The binder, a nanobody, covers a patch of glutaredoxin 2 from Gammaproteobacteria that centres on a β-strand and the loop following it, with neighbouring loops and helices around the rim.

Target sequence: MKPAVTLYHRDGCHLCERMLHELCSLRDELGFEIREVDIDEDPALRQRFHAKIPVLAVGEEILCCHFLDERGLRLELAGD

Starting binder sequence: EVQLLESGGGEVQPGGSLRLSCAASGFTISTYYMSWYRQAPGKQREWVSTIQVSGTTAYAESVKGRFTISRDNAKNTLYLQMSSLRAEDTAVYYCAAFRPSIYNDSGGDYWGQGTLVTVKP

Here is the predicted structure of the unmutated complex.
Amino acid sequence: MKPAVTLYHRDGCHLCERMLHELCSLRDELGFEIREVDIDEDPALRQRFHAKIPVLAVGEEILCCHFLDERGLRLELAGD
Amino acid sequence: EVQLLESGGGEVQPGGSLRLSCAASGFTISTYYMSWYRQAPGKQREWVSTIQVSGTTAYAESVKGRFTISRDNAKNTLYLQMSSLRAEDTAVYYCAAFRPSIYNDSGGDYWGQGTLVTVKP
């Protein structure tokens, strides 16, 4: 099973579009699945995330906000 | 009690420099995602810069090359060094701290009250 990363995002968010593009370019090399969560589909998600999107998480832990931390992603996926 | 207190705002001529500070109390800034936002009159609040828990940094395109975010963990203080200031940088600048968890189970994220930066024409 490929590990999954979760991208919390919103329509019209340019930073979110950039992060998704960067994740897609790394997906084949690093072997992960991208799960997209639109925060506007759930009021609780909107309240929690609206000010800090894009948020990239692995499980319940936030890996980075606003821009991709590629080194952090590589370390997280490498650490089993 | 948790508090973020911004300072260092003021009036400056175009091309000038300012250093904003955000003193944190009640939590340790090195364990949070720390950001600067700004809000000009009549506009929505916009993201300026973030320093990740890891220490890596990024900037909005409009400020890249002119602003530098940093933190001093010993003083528990976040900084924004602003240079080559322009009239469009006029705004109230806010410090924000975001938790490293997707859950809000120990309280919320934190925001300061803001410090005004005015770049005179």

Numbering is sequential along each chain rather than by an antibody scheme, and every substitution is in the binder. All structures and effects on binding are computational calls, not measurements.

## Variant 1: Ile102 and Tyr103

With isoleucine 102 to glycine and tyrosine 103 to histidine, the variant is predicted to bind far less tightly than the running best, here the starting design. In CDR3, Ile102 rests against target Tyr8, Phe49 and Glu60, while Tyr103 hydrogen-bonds to that glutamate. Glycine removes the hydrophobic side chain and histidine shortens its neighbour's reach. The variant cannot be placed reliably, and either substitution could be responsible.

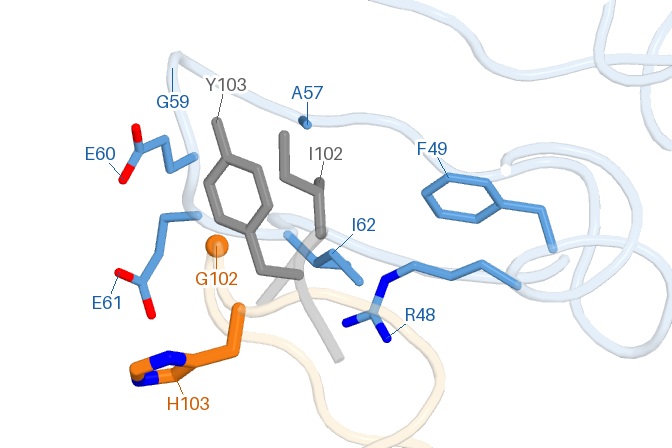
Isoleucine 102 to glycine and tyrosine 103 to histidine on the earlier pose near target Arg48, Phe49 and Glu60, with old side chains gray, new ones orange and target residues blue. Throughout, dashed lines are the polar contacts of just the one model drawn; only those that persist from model to model count as bonds in the text.

## Variant 2: Ser54

Against the running best, serine 54 to aspartate is predicted to leave a much poorer binder. Ser54 in CDR2 hydrogen-bonds to target Asp69. No dependable complex emerges, but repulsion between two adjacent carboxylates is a likely cause.

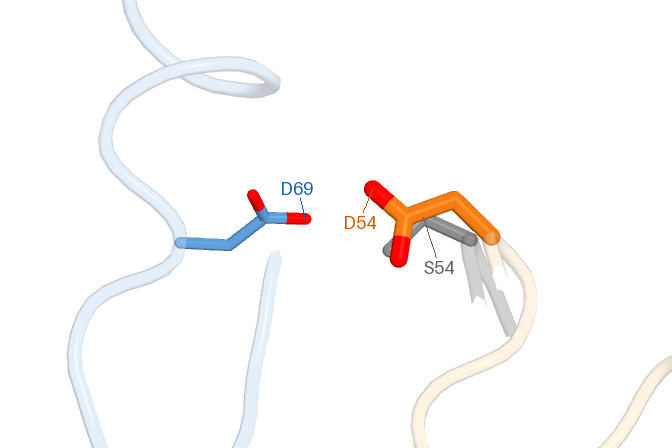
Serine 54 to aspartate on the earlier pose, beside target Asp69.

## Variant 3: Thr50 and Thr56

The computed effect of threonine 50 to methionine with threonine 56 to serine is sharply reduced target engagement. In CDR2, Thr50 hydrogen-bonds to target His66 and fits against it and Phe67, while Thr56 only grazes the target. Methionine is longer and has no hydroxyl, which may spoil that fit, although the new pose is uncertain and the substitutions are not separated.

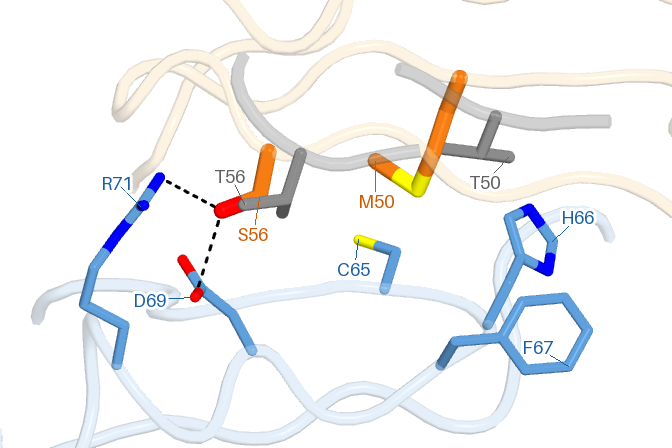
Threonine 50 to methionine and threonine 56 to serine near target His66, Phe67 and Asp69.

## Variant 4: Ile102

Isoleucine 102 to tryptophan makes predicted binding far weaker. The side chain stays hydrophobic, yet the binder finds no convincing position. The space beside target Tyr8, Phe49 and Glu60 probably cannot accommodate an indole ring.

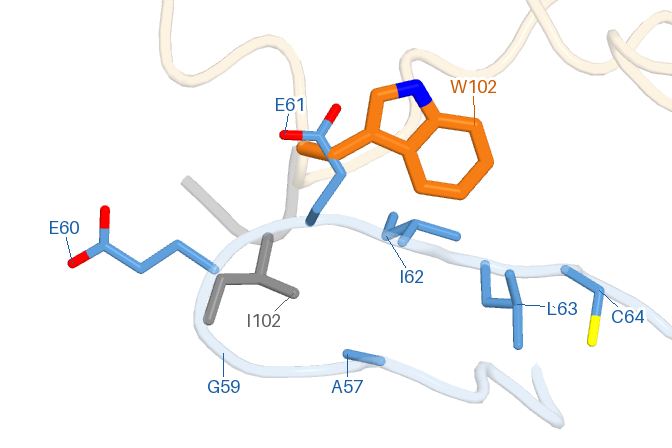
Isoleucine 102 to tryptophan on the earlier pose, near target Gly59, Glu60 and Ile62.

## Variant 5: Ala58 and Phe98

With alanine 58 to tryptophan and phenylalanine 98 to asparagine, the modelled association deteriorates severely. Ala58 in CDR2 touches target Phe67, and Phe98 in CDR3 lies against target Lys52 and His66. Tryptophan may crowd the first site and asparagine may underfill the second, but there is no trustworthy structure to decide between them.

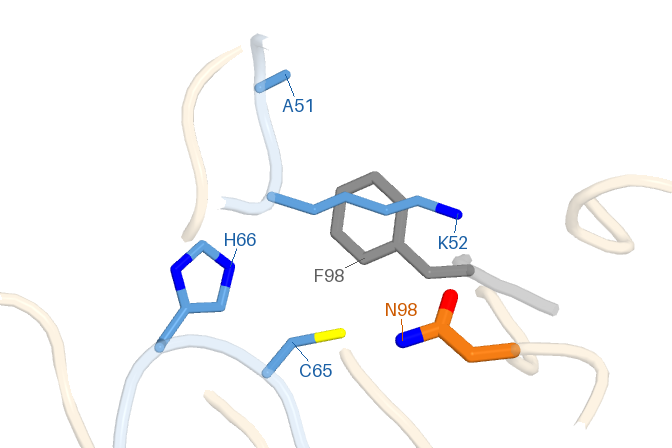
Phenylalanine 98 to asparagine near target Lys52 and His66.

## Variant 6: Phe98

The phenylalanine 98 to tyrosine variant is predicted to bind far less tightly than the running best. Adding only a hydroxyl leaves the binding mode unresolved. This suggests that the ring sits snugly against target Lys52 and His66, without room or a partner for a polar tip.

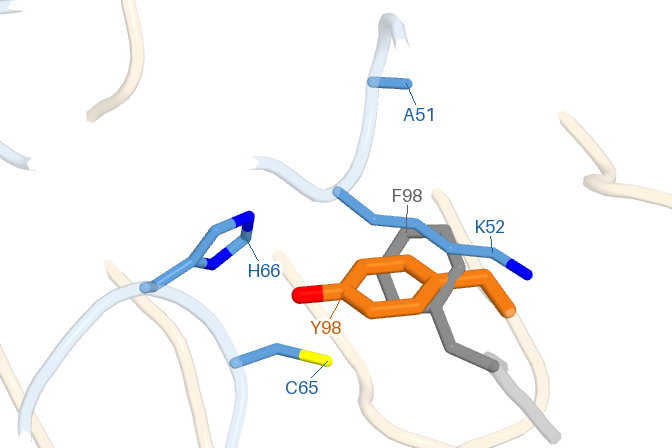
Phenylalanine 98 to tyrosine near target Ala51, Lys52 and His66.

## Variant 7: Ser54 and Tyr103

Serine 54 to tyrosine with tyrosine 103 to arginine is predicted to leave a poorer binder. Tyr54 gives up the hydrogen bond to target Asp69, instead touching target Leu63, Gly72 and Leu75 and hydrogen-bonding with Arg71 and Glu76. Arg103 replaces the hydrogen bond to target Glu60 with a salt bridge.

Elsewhere, binder Trp47 loses its packing with target Leu15, as does binder Thr50 with target His66 and Phe67. The binder appears to shift, gaining contacts at the rim at the expense of the centre.

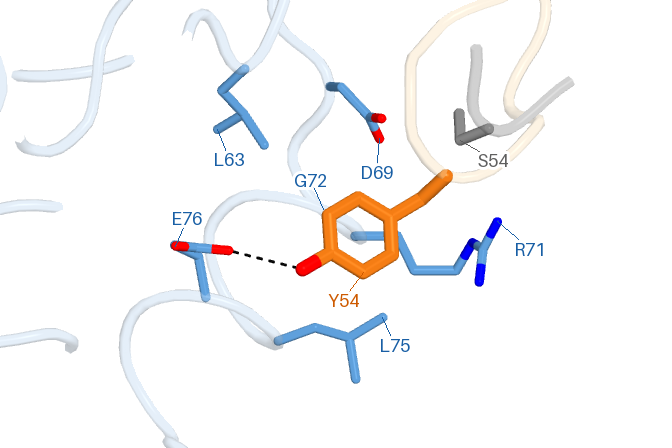
Serine 54 to tyrosine near target Leu63, Asp69, Arg71 and Glu76.

## Variant 8: Phe98 and Tyr103

The computed effect of phenylalanine 98 to glycine with tyrosine 103 to asparagine is greatly reduced engagement. CDR3 loses one ring that meets target Lys52 and His66 and another that meets target Glu60. The complex is poorly defined, and either loss could contribute.

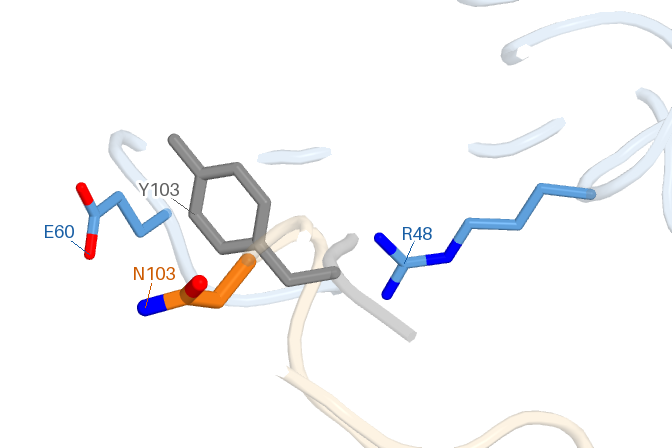
Tyrosine 103 to asparagine near target Arg48 and Glu60.

## Variant 9: Gln52

Glutamine 52 to methionine makes predicted binding much weaker. Gln52 in CDR2 nestles against target Cys64 and Phe67 and hydrogen-bonds to the target backbone at Cys65 and Phe67. Methionine is similar in size but yields no reliable pose, which points to the amide as the important feature.

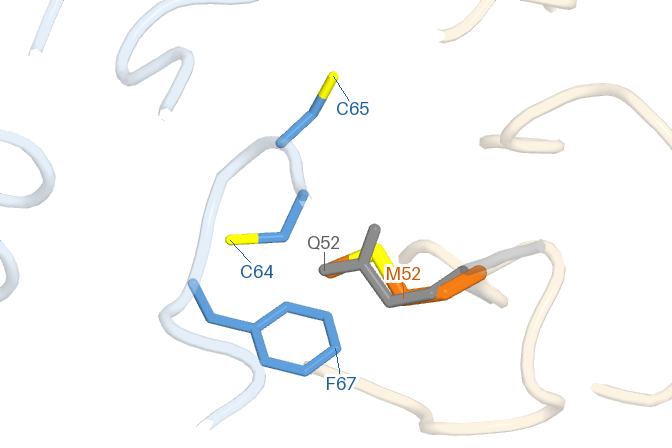
Glutamine 52 to methionine on the earlier pose, near target Cys64, Cys65 and Phe67.

## Variant 10: Phe98

With phenylalanine 98 to glutamine, the modelled association deteriorates sharply. The new contacts cannot be read with confidence. A flexible, polar side chain presumably fails to replace the flat face that phenylalanine offers target Lys52 and His66.

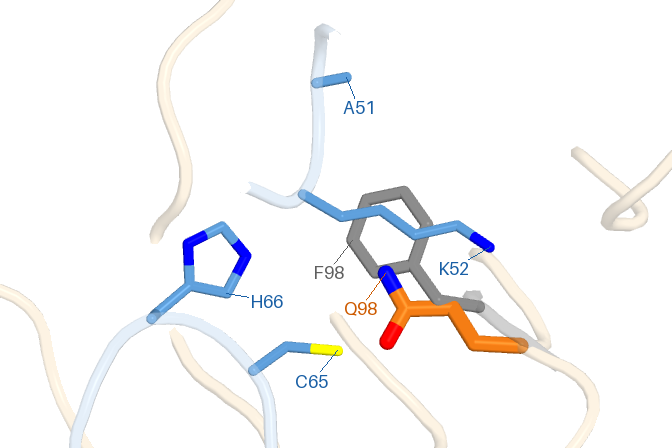
Phenylalanine 98 to glutamine near target Lys52, Cys65 and His66.

## Variant 11: Thr56 and Pro100

The variant carrying threonine 56 to serine and proline 100 to alanine is predicted to bind more tightly than the running best. Ser56 settles against target Phe67, which threonine only brushes. Ala100 in CDR3 keeps the main-chain hydrogen bond with target Ile62.

Binder Arg99 no longer sits near the like-charged target Arg48, although binder Ser101 and Tyr103 lose their backbone hydrogen bonds to that arginine. Closer packing or eased repulsion could explain the gain, and neither substitution can be credited alone. Both enter the running best.

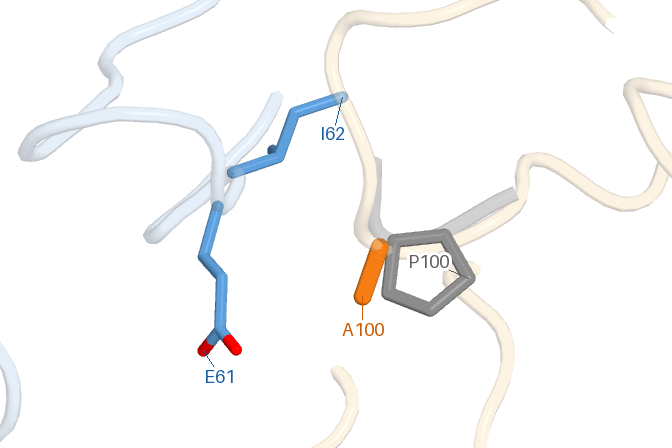
Proline 100 to alanine beside target Glu61 and Ile62.

## Variant 12: Ile102

Against the new running best, isoleucine 102 to glutamine is predicted to leave a poorer binder. Gln102 keeps its backbone bonds, touches target Ile62 and hydrogen-bonds to target Tyr8 and the Gly59 backbone. However, the packing against target Tyr8 disappears, binder Tyr103 loses its hold on target Glu60, and binder Trp111 leaves target Ala51. The added polar bonds apparently do not repay these losses.

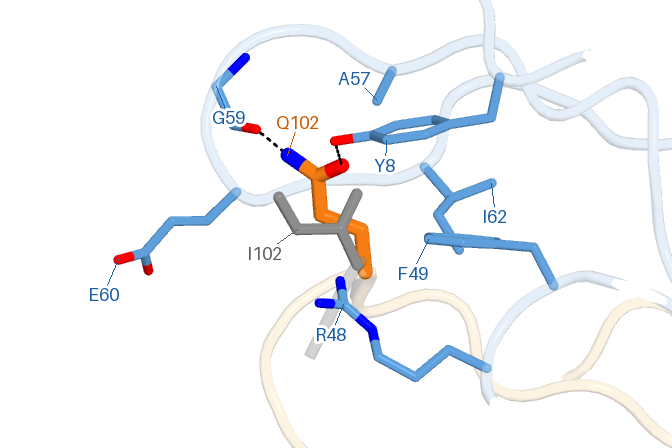
Isoleucine 102 to glutamine near target Tyr8, Gly59, Glu60 and Ile62.

## Variant 13: Gln52 and Asn104

The computed effect of glutamine 52 to phenylalanine with asparagine 104 to aspartate is much reduced engagement. Phenylalanine cannot reproduce the amide's bonds to the target backbone. Asn104 in CDR3 leans on target Arg48, where a negative charge might be welcome, but no credible pose is available to show such a pairing.

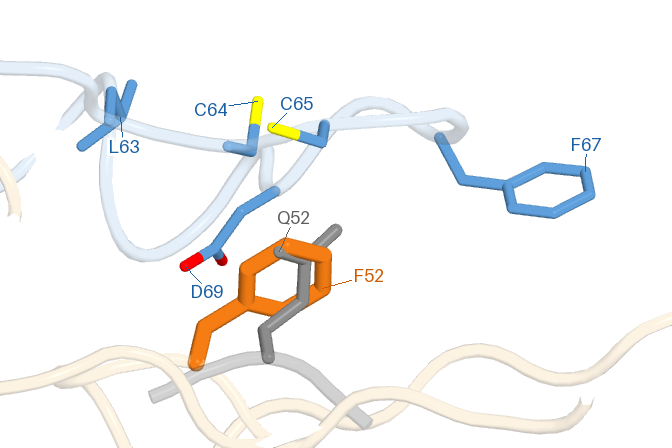
Glutamine 52 to phenylalanine near target Cys64, Cys65 and Phe67.

## Variant 14: Gln52

Glutamine 52 to leucine makes predicted binding far weaker. As with methionine, the binder's placement becomes uncertain. Hydrophobic contact with target Cys64 and Phe67 seems insufficient when the nearby backbone loses its hydrogen-bonding partner.

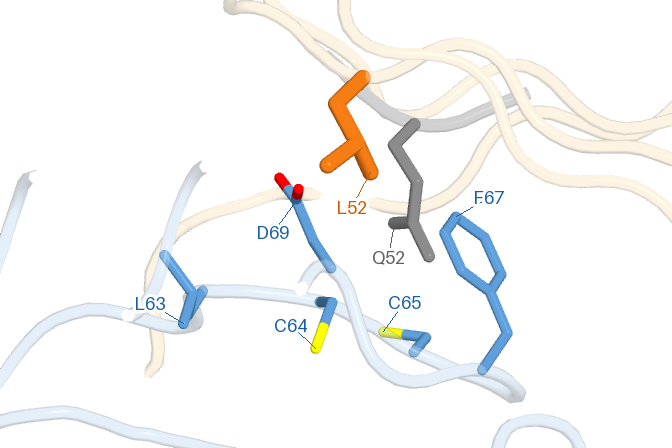
Glutamine 52 to leucine near target Cys64, Cys65 and Phe67.

## Variant 15: Gln52 and Asn104

With glutamine 52 to tryptophan and asparagine 104 to tyrosine, the modelled association deteriorates greatly. Bulky rings replace amides beside target Phe67 and Arg48, and no clear binding mode remains. Losing Gln52 is probably enough to explain this, so the effect of Tyr104 stays unknown.

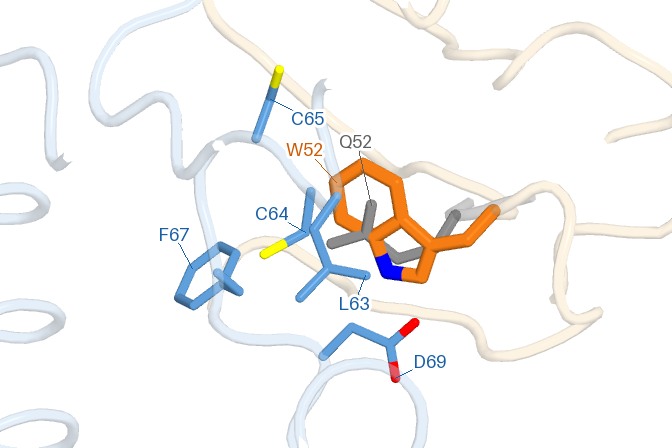
Glutamine 52 to tryptophan near target Cys64, Phe67 and Asp69.

## Variant 16: Ser35

The serine 35 to lysine variant is predicted to bind far less tightly than the running best. Ser35 in CDR1 makes only glancing contact with target His66. The variant's geometry is unsettled, but a long, charged side chain probably crowds the binder residues gathered around that histidine.

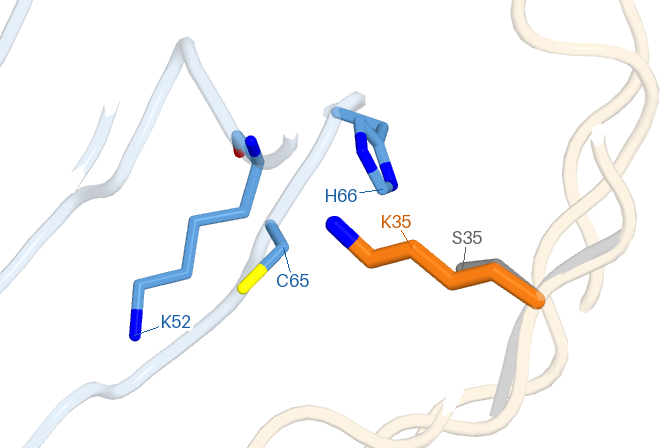
Serine 35 to lysine on the earlier pose, near target Lys52, Cys65 and His66.

## Variant 17: Tyr33

Against the running best, tyrosine 33 to phenylalanine is predicted to leave a better binder. Tyr33 in CDR1 lies along the target strand from Ile62 to Cys65 and hydrogen-bonds to its backbone at Ile62 and Leu63. Phe33 keeps the packing and drops the bonds. Burying the hydroxyl may cost more in lost hydration than those bonds return. The substitution is carried forward.

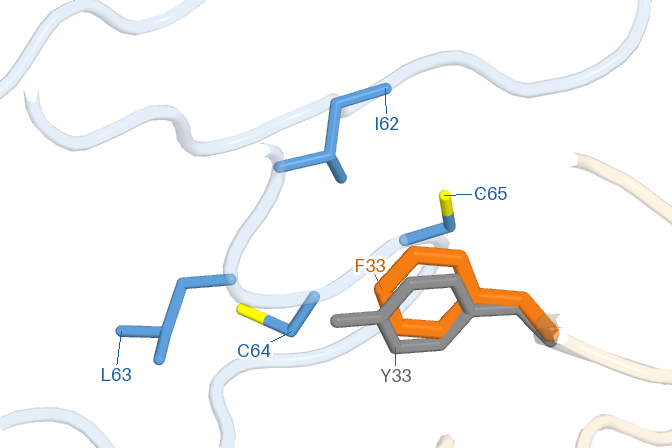
Tyrosine 33 to phenylalanine against target Ile62, Leu63, Cys64 and Cys65.

## Variant 18: Tyr32 and Ala100

The computed effect of tyrosine 32 to phenylalanine with alanine 100 to proline is improved engagement. Neither ring at position 32 in CDR1 makes lasting contact with the target, and the restored proline keeps the main-chain bond with target Ile62. The contacts do not explain the gain. Both substitutions are kept, but position 100 never changes alone, so its preference remains open.

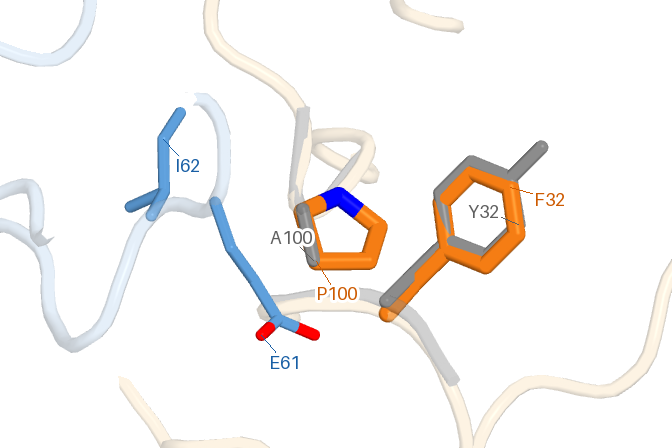
Alanine 100 to proline and tyrosine 32 to phenylalanine, with target Glu61 and Ile62.

## The best design

Variant 18 is the best overall, with a confidently modelled interface and far better predicted binding than the start. Its net substitutions are tyrosine 32 to phenylalanine, tyrosine 33 to phenylalanine and threonine 56 to serine.

Final binder sequence: EVQLLESGGGEVQPGGSLRLSCAASGFTISTFFMSWYRQAPGKQREWVSTIQVSGSTAYAESVKGRFTISRDNAKNTLYLQMSSLRAEDTAVYYCAAFRPSIYNDSGGDYWGQGTLVTVKP

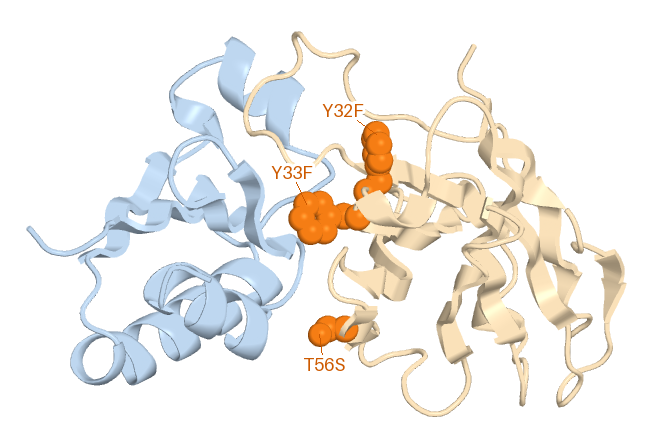
The final complex, with the target pale blue, the binder pale orange and side chains that differ from the start as orange spheres.

## What this target wants

The predictions favor a close fit around target His66 and Phe67. The clearest preferences are glutamine at binder position 52, whose amide bonds to the target backbone, and phenylalanine at 98, where even tyrosine fares poorly. Small binder residues complete the fit: Ser35 and, on evidence from paired substitutions only, Thr50, Ser56 and Ala58.

Along the target strand, the predictions favor phenylalanine over tyrosine at binder position 33 and a medium-sized hydrophobic side chain, isoleucine, at 102. A small, neutral hydrogen-bond donor at binder position 54 suits target Asp69, and binder Tyr103 pairs with target Glu60. The binder's framework residues Tyr37, Trp47 and Trp111 also line the interface, and its Asp109 forms a salt bridge with target Lys52, though these positions are untested.

The predictions disfavor hydrophobic replacements for binder Gln52, polar groups at 98, a bulky ring or an amide at 102, lysine at 35 and a negative charge at 54. Preserving the central packing appears to matter more than adding hydrogen bonds at the rim.